# Side-chain swaps in an antibody against citrate lyase acyl carrier protein

The target is citrate lyase acyl carrier protein: MSKKCETAHAGTLESSDVFVRVIPVDTKGVEIELESSVEEIYGDAIRALVLETLKKMKIEGVKLIIQDKGALEYVIKARVQTAILRALGEDKPDWGVL

The starting antibody Fv, with VH and VL each numbered sequentially: VH: QVQLQESGPGLVKPSQTLSLTCSFSGFSLTSKSNRVGWIRQPSGKGLEWLAHIKADDEKDYNPSLKSRLTISKDTSKNQVSLKITSVTAADTAVYFCARGQLPTEAFDSWGQGTLVTVSS VL: DIQMTQSTSSLSASVGDRVTITCRASQSVYDNLNWYQQKPGKAVKLLIYWAKKLQSGVPSRFSGSGSGTDYTLTISSLQQEDFATYFCQQSYKTPYTFGQGTKLEIK

In silico complex, binder last:
Amino acid sequence: MSKKCETAHAGTLESSDVFVRVIPVDTKGVEIELESSVEEIYGDAIRALVLETLKKMKIEGVKLIIQDKGALEYVIKARVQTAILRALGEDKPDWGVL
Amino acid sequence: QVQLQESGPGLVKPSQTLSLTCSFSGFSLTSKSNRVGWIRQPSGKGLEWLAHIKADDEKDYNPSLKSRLTISKDTSKNQVSLKITSVTAADTAVYFCARGQLPTEAFDSWGQGTLVTVSS
Amino acid sequence: DIQMTQSTSSLSASVGDRVTITCRASQSVYDNLNWYQQKPGKAVKLLIYWAKKLQSGVPSRFSGSGSGTDYTLTISSLQQEDFATYFCQQSYKTPYTFGQGTKLEIK
């Protein structure tokens, strides 16, 4: 796979949001570092959602740093997707202006 | 306010085990965002990262010393400990503990360091 | 292991000067690069993280730049309190590694 993968992020540390940072790595697979305000109950579900999202996007060879402040599942999915697209250079520039 | 303080023996004889304790306040190892690491500095030399421990007890060691290092934590006491076995003069250094935090993964708060001398 | 090289071990400058300190990684660290300040008898202080982000409480005369393998710390107008040793450090892969340091001395 031709790679133009860079470090990128999406989301915020605000209540009900999630911060996602994507870092390219040399190894196959996906590494997830998760901190969540609901981790004891929902940590496994959040990890599964993230892995499924990356699988559907056919993404591997990344580390994700995820700090969840109680985001709903569709928000987590959206922030992961956005961070990945930014890492690949496939996102629109207007996100960088905000 | 985040504070870290190292304590150690000052002087250790060769071949013995060096034991260090980091006591901290202003954060805890109950949040997975926090980790505590150990870094050392021989006199007049650079910094060498030794190990870190995370809230979920996940540990990483510098592979150049891995067989001699043990890091552990006592979350209820806000303490992290480091042991180095079979010390030699090369282990003489100032030893620092420092807090790392997500999302930066940088060491954003350091103790003042404690000097350990390995000498007969 | 990722080796971090600061090619200049010592640098002399005067108050008011613009100073740059360079750091090279043996492989790309993807902006996972931090800068620290050390003064004798004092705790080490984080200045810059993610190559370019200023740590809270650090004066704006400090800035970071670079990408990939090549990174730079800049002090735009040197102050008396800035005479210290500066270390770069990568947080991309364990073992985390530091440059050997650049000592900034008064001219």

All structures and binding changes here are computed predictions, not measurements.

## 1. VL Asn32Leu

What happens when leucine replaces this CDR-L1 asparagine?

Prediction: The mutant is expected to be a far weaker binder, so the starting design remains the baseline. Asn32 hydrogen-bonds to target Arg21, whereas the mutant cannot be placed reliably on the target. Leucine is similar in size but nonpolar, so it probably leaves the arginine without that partner.

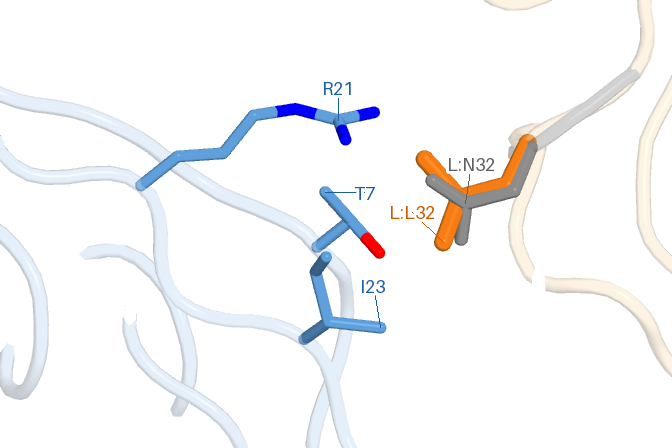
VL Asn32Leu overlaid on the baseline pose, with the old side chain gray, the new one orange, and target Thr7, Arg21 and Ile23 blue. These views use one predicted model apiece and draw its polar contacts as dashes; the text follows the consensus of the predictions, so the two can differ.

## 2. VL Ser91Asp

How does an aspartate fare in CDR-L3?

Prediction: Predicted affinity is much lower. Ser91 makes no lasting target contact, yet the mutant has no convincing binding arrangement. The contacts do not explain this.

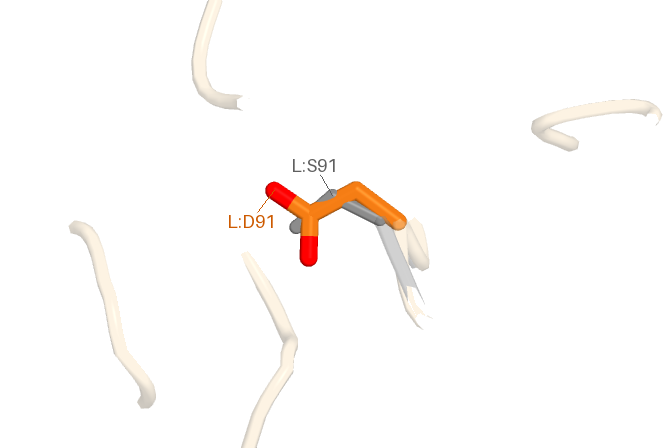
VL Ser91Asp overlaid on the baseline pose, with no target residue close enough to show.

## 3. VH Ser33Arg

What does a long, positive side chain do here in CDR-H1?

Prediction: Expected binding is about the same, and the baseline keeps serine. Both residues rest against target Glu35. Arginine also approaches target Lys69, whose positive charge may offset any attraction to the glutamate.

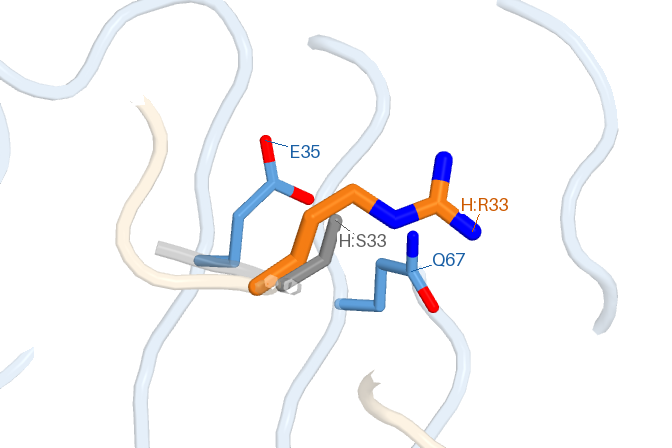
VH Ser33Arg beside target Glu35 and Gln67.

## 4. VH Lys54Trp/Leu102Ser

What follows from pairing tryptophan in CDR-H2 with serine in CDR-H3?

Prediction: The pair is strongly disfavored by the calculation. In the baseline, Lys54 forms a salt bridge with target Glu33 and Leu102 lies against target Ile65; the mutant's placement is uncertain. A charge and a hydrophobic contact are removed together, so neither swap can be blamed alone.

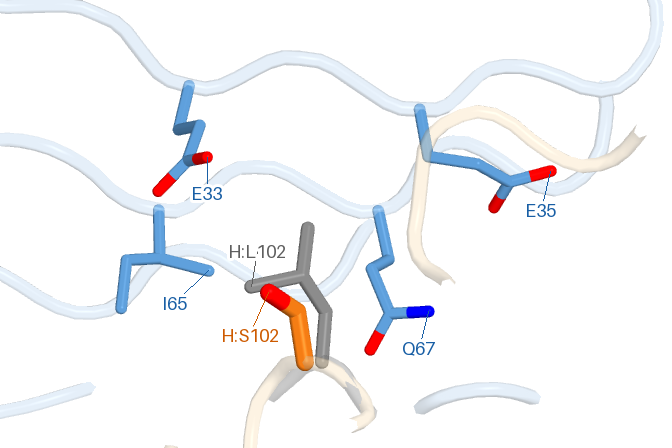
VH Leu102Ser overlaid on the baseline pose, near target Glu33, Glu35, Ile65 and Gln67.

## 5. VH Glu58Lys/Asp60Tyr

What comes of replacing two acidic CDR-H2 residues?

Prediction: This is a predicted gain, and both swaps enter the baseline. Neither position contacts the target consistently, before or after. Less negative charge might suit the target's acidic patch around Glu33 and Glu35, but the contacts offer no explanation, and the two effects cannot be separated.

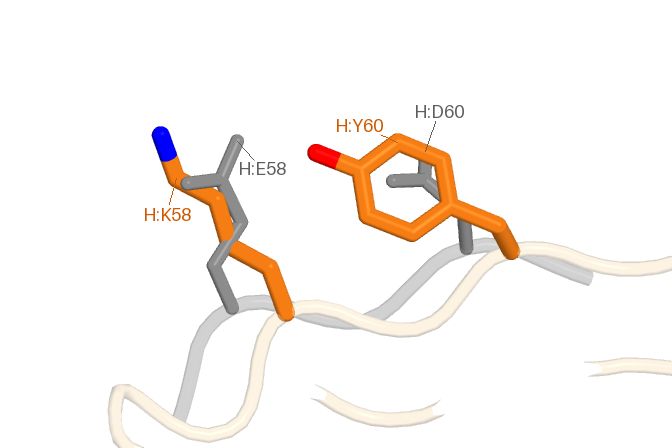
VH Glu58Lys/Asp60Tyr, with no target residue near enough to draw.

## 6. VL Tyr92Asn

How does a small amide compare with this CDR-L3 tyrosine?

Prediction: A much weaker binder is expected. Tyr92 leans on target Ile23 and hydrogen-bonds to the backbone of target Pro24. With asparagine, no dependable complex emerges, perhaps because it is too short to do either job.

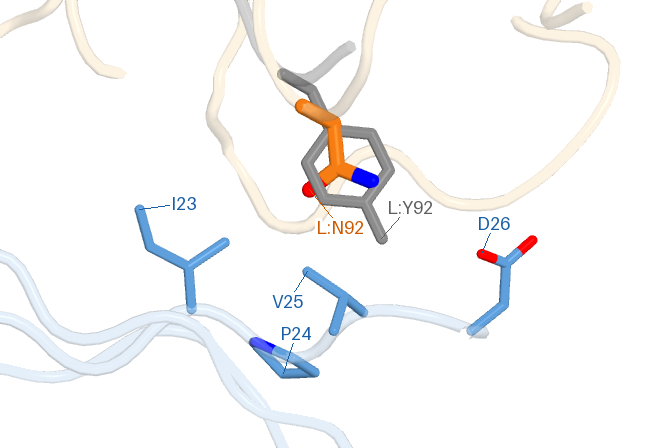
VL Tyr92Asn with target Ile23, Pro24, Val25 and Asp26.

## 7. VL Tyr30Trp

What does a larger aromatic ring do in CDR-L1?

Prediction: The swap brings a large predicted loss. Tryptophan keeps tyrosine's backbone hydrogen bond to target Thr7 and its contact with target Pro24, and also reaches target Cys5 and Glu6. Those contacts do not account for the loss, though the extra bulk may fit poorly against this target loop.

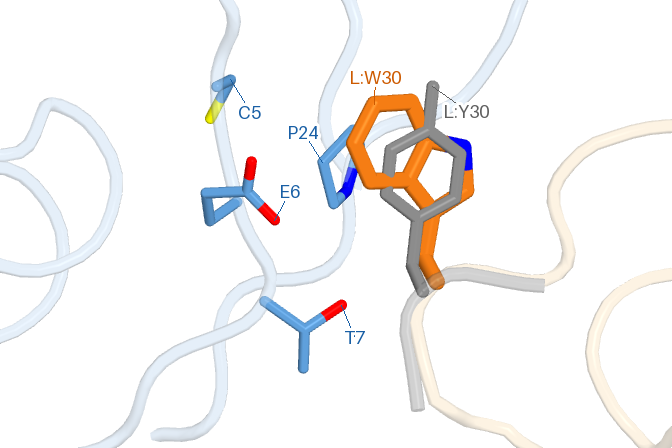
VL Tyr30Trp with target Cys5, Glu6, Thr7 and Pro24.

## 8. VH Leu102Phe

How does phenylalanine compare with leucine in CDR-H3?

Prediction: Predicted affinity is lower. Leu102 sits on target strand residues Glu33, Ile65 and Gln67, and phenylalanine spreads further, onto Leu34, Glu35 and Ile66. However, the salt bridges from VH Arg35 to target Glu33 and from VH Glu105 to target Lys63 disappear, as does the contact of VH Pro103 with target Phe19. The ring seems to make room at its neighbors' expense.

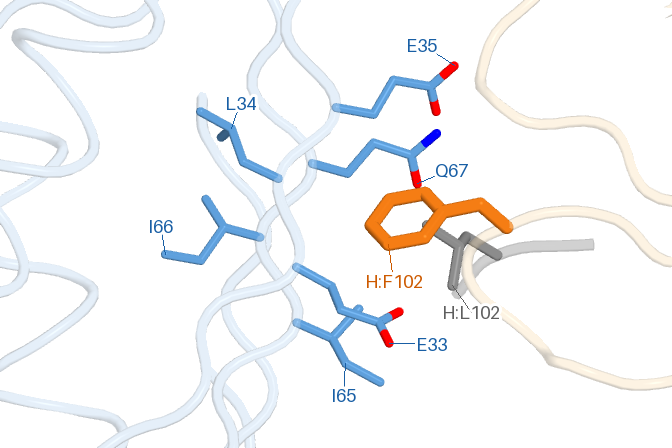
VH Leu102Phe against target Glu33 to Glu35 and Ile65 to Gln67.

## 9. VL Asp31Tyr

What if this CDR-L1 aspartate becomes tyrosine?

Prediction: The calculation disfavors the mutant. Aspartate only grazes target Arg21, and tyrosine brushes target Glu6, Thr7 and Arg21. Such light contact may not repay the loss of a negative charge near the arginine.

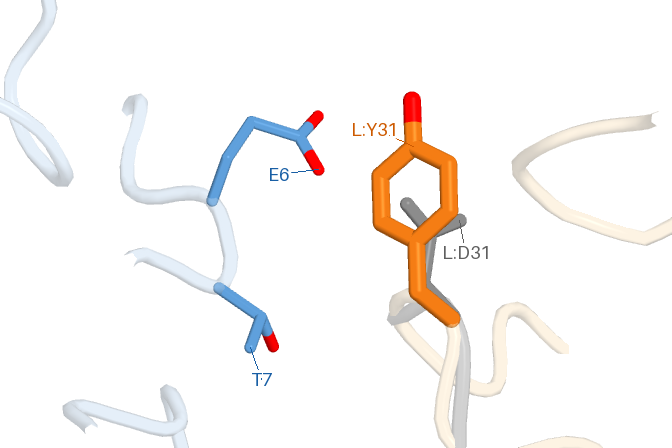
VL Asp31Tyr near target Glu6 and Thr7.

## 10. VL Tyr92Met

How does a flexible, hydrophobic side chain fare at this CDR-L3 position?

Prediction: Modelled affinity falls sharply. Tyrosine engages target Ile23 and the Pro24 backbone, while the methionine mutant has no trustworthy docking position. Hydrophobicity alone appears insufficient here.

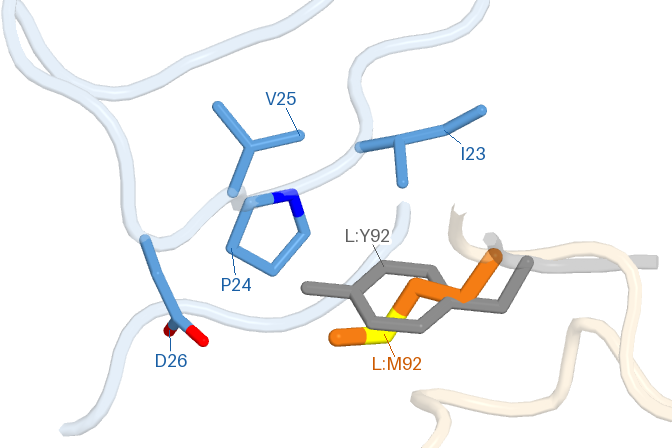
VL Tyr92Met with target Ile23, Pro24, Val25 and Asp26.

## 11. VH Pro103Arg

What happens when arginine replaces the CDR-H3 proline?

Prediction: The mutant is expected to be a stronger binder and becomes the baseline. Proline touches target Phe19 and Gln67; arginine lies against target Leu13 and Phe19 and makes a backbone hydrogen bond to Gln67. Elsewhere, VH Glu105 gains a salt bridge with target Arg21, and VL Trp50 reaches target His9. Unlike proline, arginine has a backbone NH to donate, and its length and flexibility may help the loop settle.

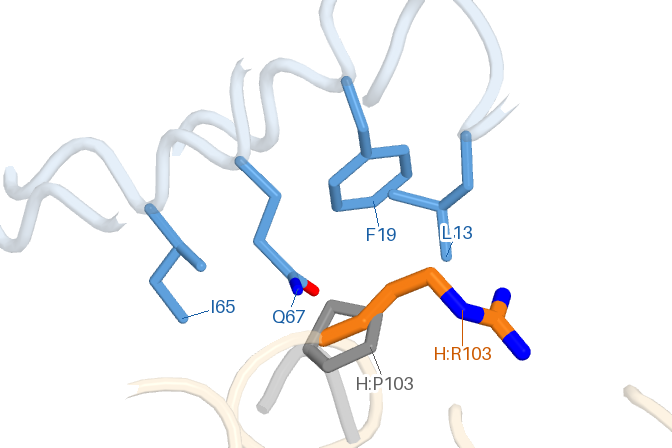
VH Pro103Arg among target Leu13, Phe19, Ile65 and Gln67.

## 12. VL Trp50Tyr

What does a smaller aromatic ring do in CDR-L2?

Prediction: The predicted loss is large. Tryptophan covers target His9, Phe19 and Arg21, but tyrosine retains only Arg21. That arginine also loses its salt bridge with VH Glu105 and its hydrogen bond with VL Asn32. A new backbone hydrogen bond to it from VH Arg103, and contact between VH Ser33 and target Glu35, do not compensate. The broad indole probably organizes this patch.

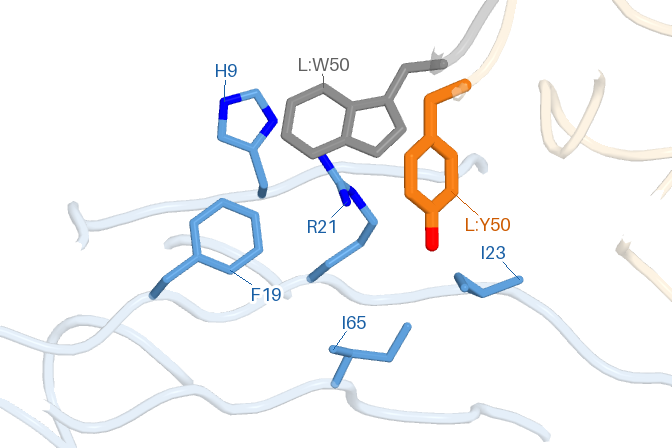
VL Trp50Tyr with target His9, Phe19, Arg21, Ile23 and Ile65.

## 13. VL Tyr30His

How does histidine compare with tyrosine in CDR-L1?

Prediction: Computed affinity hardly moves, so tyrosine stays. Both make the backbone hydrogen bond to target Thr7 and rest on target Pro24. Given the tryptophan result, a single ring seems to be the size that fits.

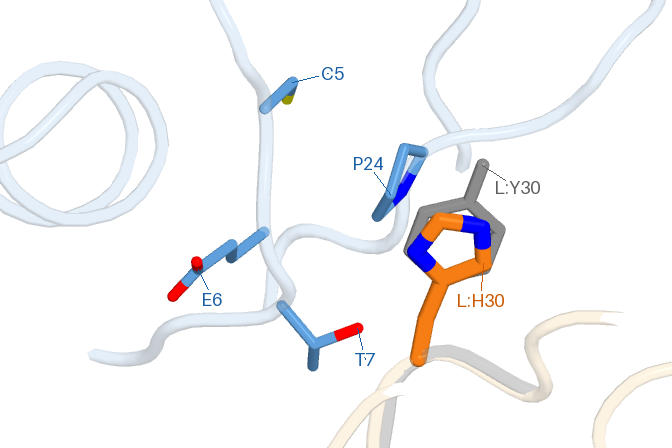
VL Tyr30His with target Cys5, Glu6, Thr7 and Pro24.

## 14. VL Tyr92Phe

What is the effect of removing this tyrosine's hydroxyl?

Prediction: The calculation heavily disfavors it. Phenylalanine still meets target Ile23 and touches Val25, but loses both the packing on target Pro24 and the hydrogen bond to its backbone. Together with the asparagine and methionine mutants, this suggests that the site needs a hydroxyl held in place by a ring.

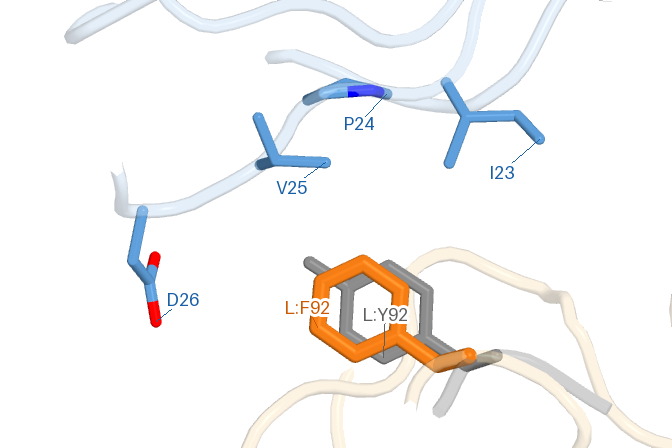
VL Tyr92Phe with target Ile23, Pro24, Val25 and Asp26.

## 15. VH Lys54Arg

What if one basic residue replaces another in CDR-H2?

Prediction: Predicted affinity is essentially unchanged, and lysine is retained. Arginine preserves the salt bridge with target Glu33 and adds packing against it. The charge apparently matters more than the shape carrying it.

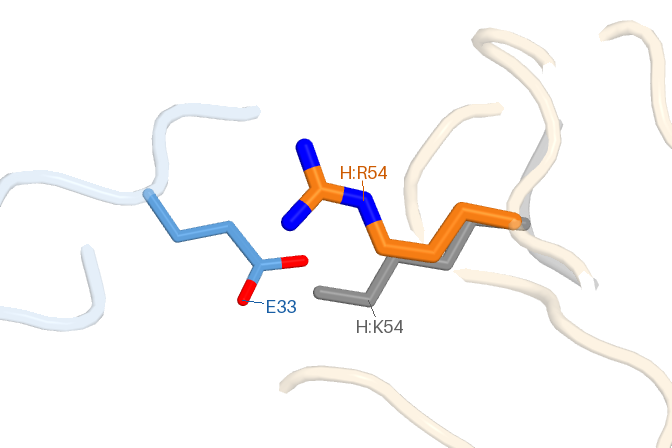
VH Lys54Arg beside target Glu33.

## 16. VH Gly100Glu

How does glutamate fare in place of this CDR-H3 glycine?

Prediction: The swap is favored by the calculation and joins the baseline. Neither residue holds a persistent target contact. Elsewhere, VL Asn32 gains a hydrogen bond to target Thr7, while VH Arg35 comes near the like-charged target Lys63. The benefit may be indirect, perhaps through loop shape.

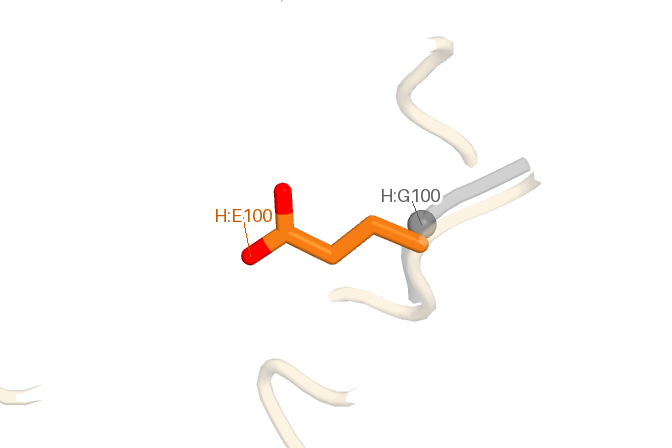
VH Gly100Glu, with no target residue within drawing range.

## 17. VL Lys93Arg

What does arginine do in place of this CDR-L3 lysine?

Prediction: Neither a gain nor a loss is predicted, and the baseline stands. Either side chain forms a salt bridge with Asp26 in a target loop, which probably explains the tie.

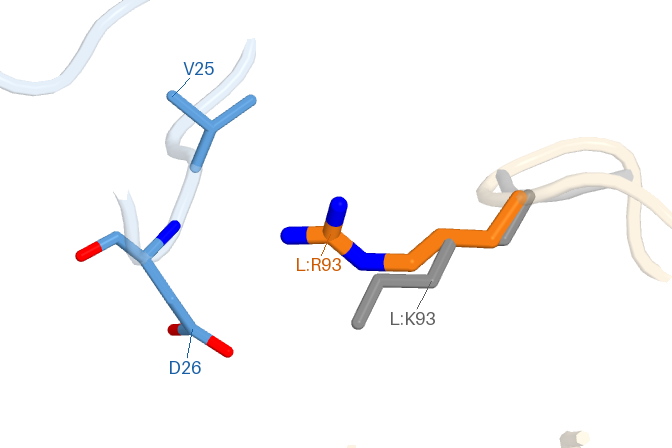
VL Lys93Arg near target Val25 and Asp26.

## 18. VH Lys54Tyr

What happens when tyrosine takes this CDR-H2 position?

Prediction: A far weaker binder is expected, so lysine stays. The salt bridge with target Glu33 gives way to a glancing contact. VH Glu105 also loses its bridge to target Arg21, and VL Asn32 its bond to target Thr7, although VH Ser33 now meets target Glu35. Since arginine is tolerated, the missing positive charge is the likely cause.

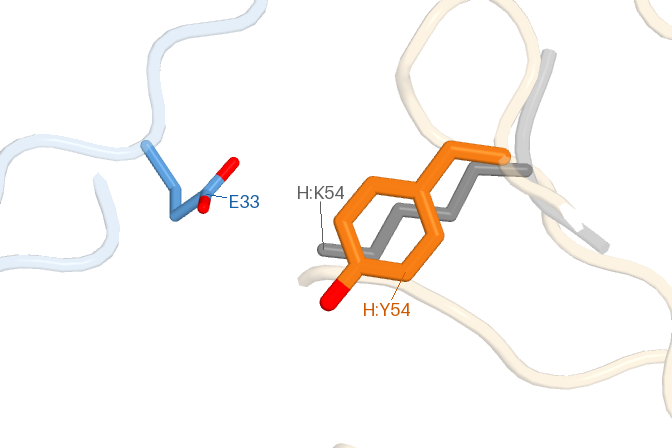
VH Lys54Tyr beside target Glu33.

## What this target wants from a binder

The best design carries VH Glu58Lys/Asp60Tyr/Gly100Glu/Pro103Arg with VL unchanged, and its predicted affinity is far higher than that of the starting antibody.

Its sequence is: VH: QVQLQESGPGLVKPSQTLSLTCSFSGFSLTSKSNRVGWIRQPSGKGLEWLAHIKADDKKYYNPSLKSRLTISKDTSKNQVSLKITSVTAADTAVYFCAREQLRTEAFDSWGQGTLVTVSS VL: DIQMTQSTSSLSASVGDRVTITCRASQSVYDNLNWYQQKPGKAVKLLIYWAKKLQSGVPSRFSGSGSGTDYTLTISSLQQEDFATYFCQQSYKTPYTFGQGTKLEIK

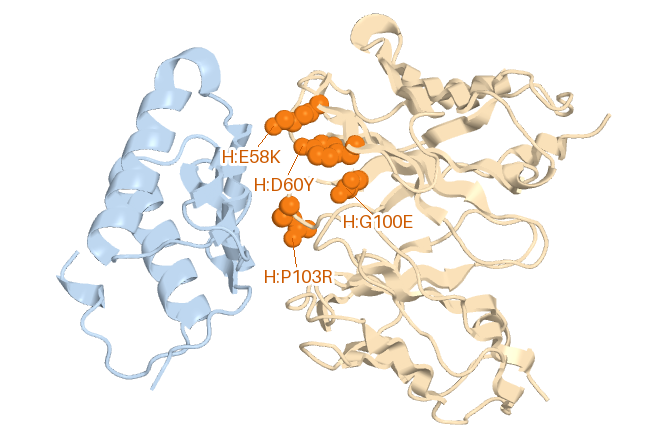
The whole final complex, with the target pale blue, the binder pale orange and the side chains changed from the start as orange spheres.

The predictions favor positive side chains facing the target's acids: VH Lys32 at Glu39, VH Arg35 and Lys54 at Glu33, and VL Lys93 at Asp26. Lysine or arginine serves at VH 54 and VL 93. Conversely, VH Glu105 pairs with target Arg21 and Lys63, and polar VL Asn32 bonds to target Arg21 and Thr7.

For packing, they favor the broad VL Trp50 over target His9, Phe19 and Arg21, a single ring at VL 30, and VL Tyr92 with its hydroxyl available to the target Pro24 backbone. In CDR-H3, they prefer leucine to phenylalanine at VH 102, and arginine to proline at VH 103, beside target Leu13 and Phe19. VH Glu100 and the VH Lys58/Tyr60 pair are favored without steady contact of their own.

The calculation disfavors extra bulk at VL 30 or VH 102, even when it adds contacts, as well as a smaller ring at VL 50, tyrosine at VL 31 and aspartate at VL 91. It also argues strongly against giving up the charge at VH 54 or the hydrogen bonds of VL Asn32 and Tyr92.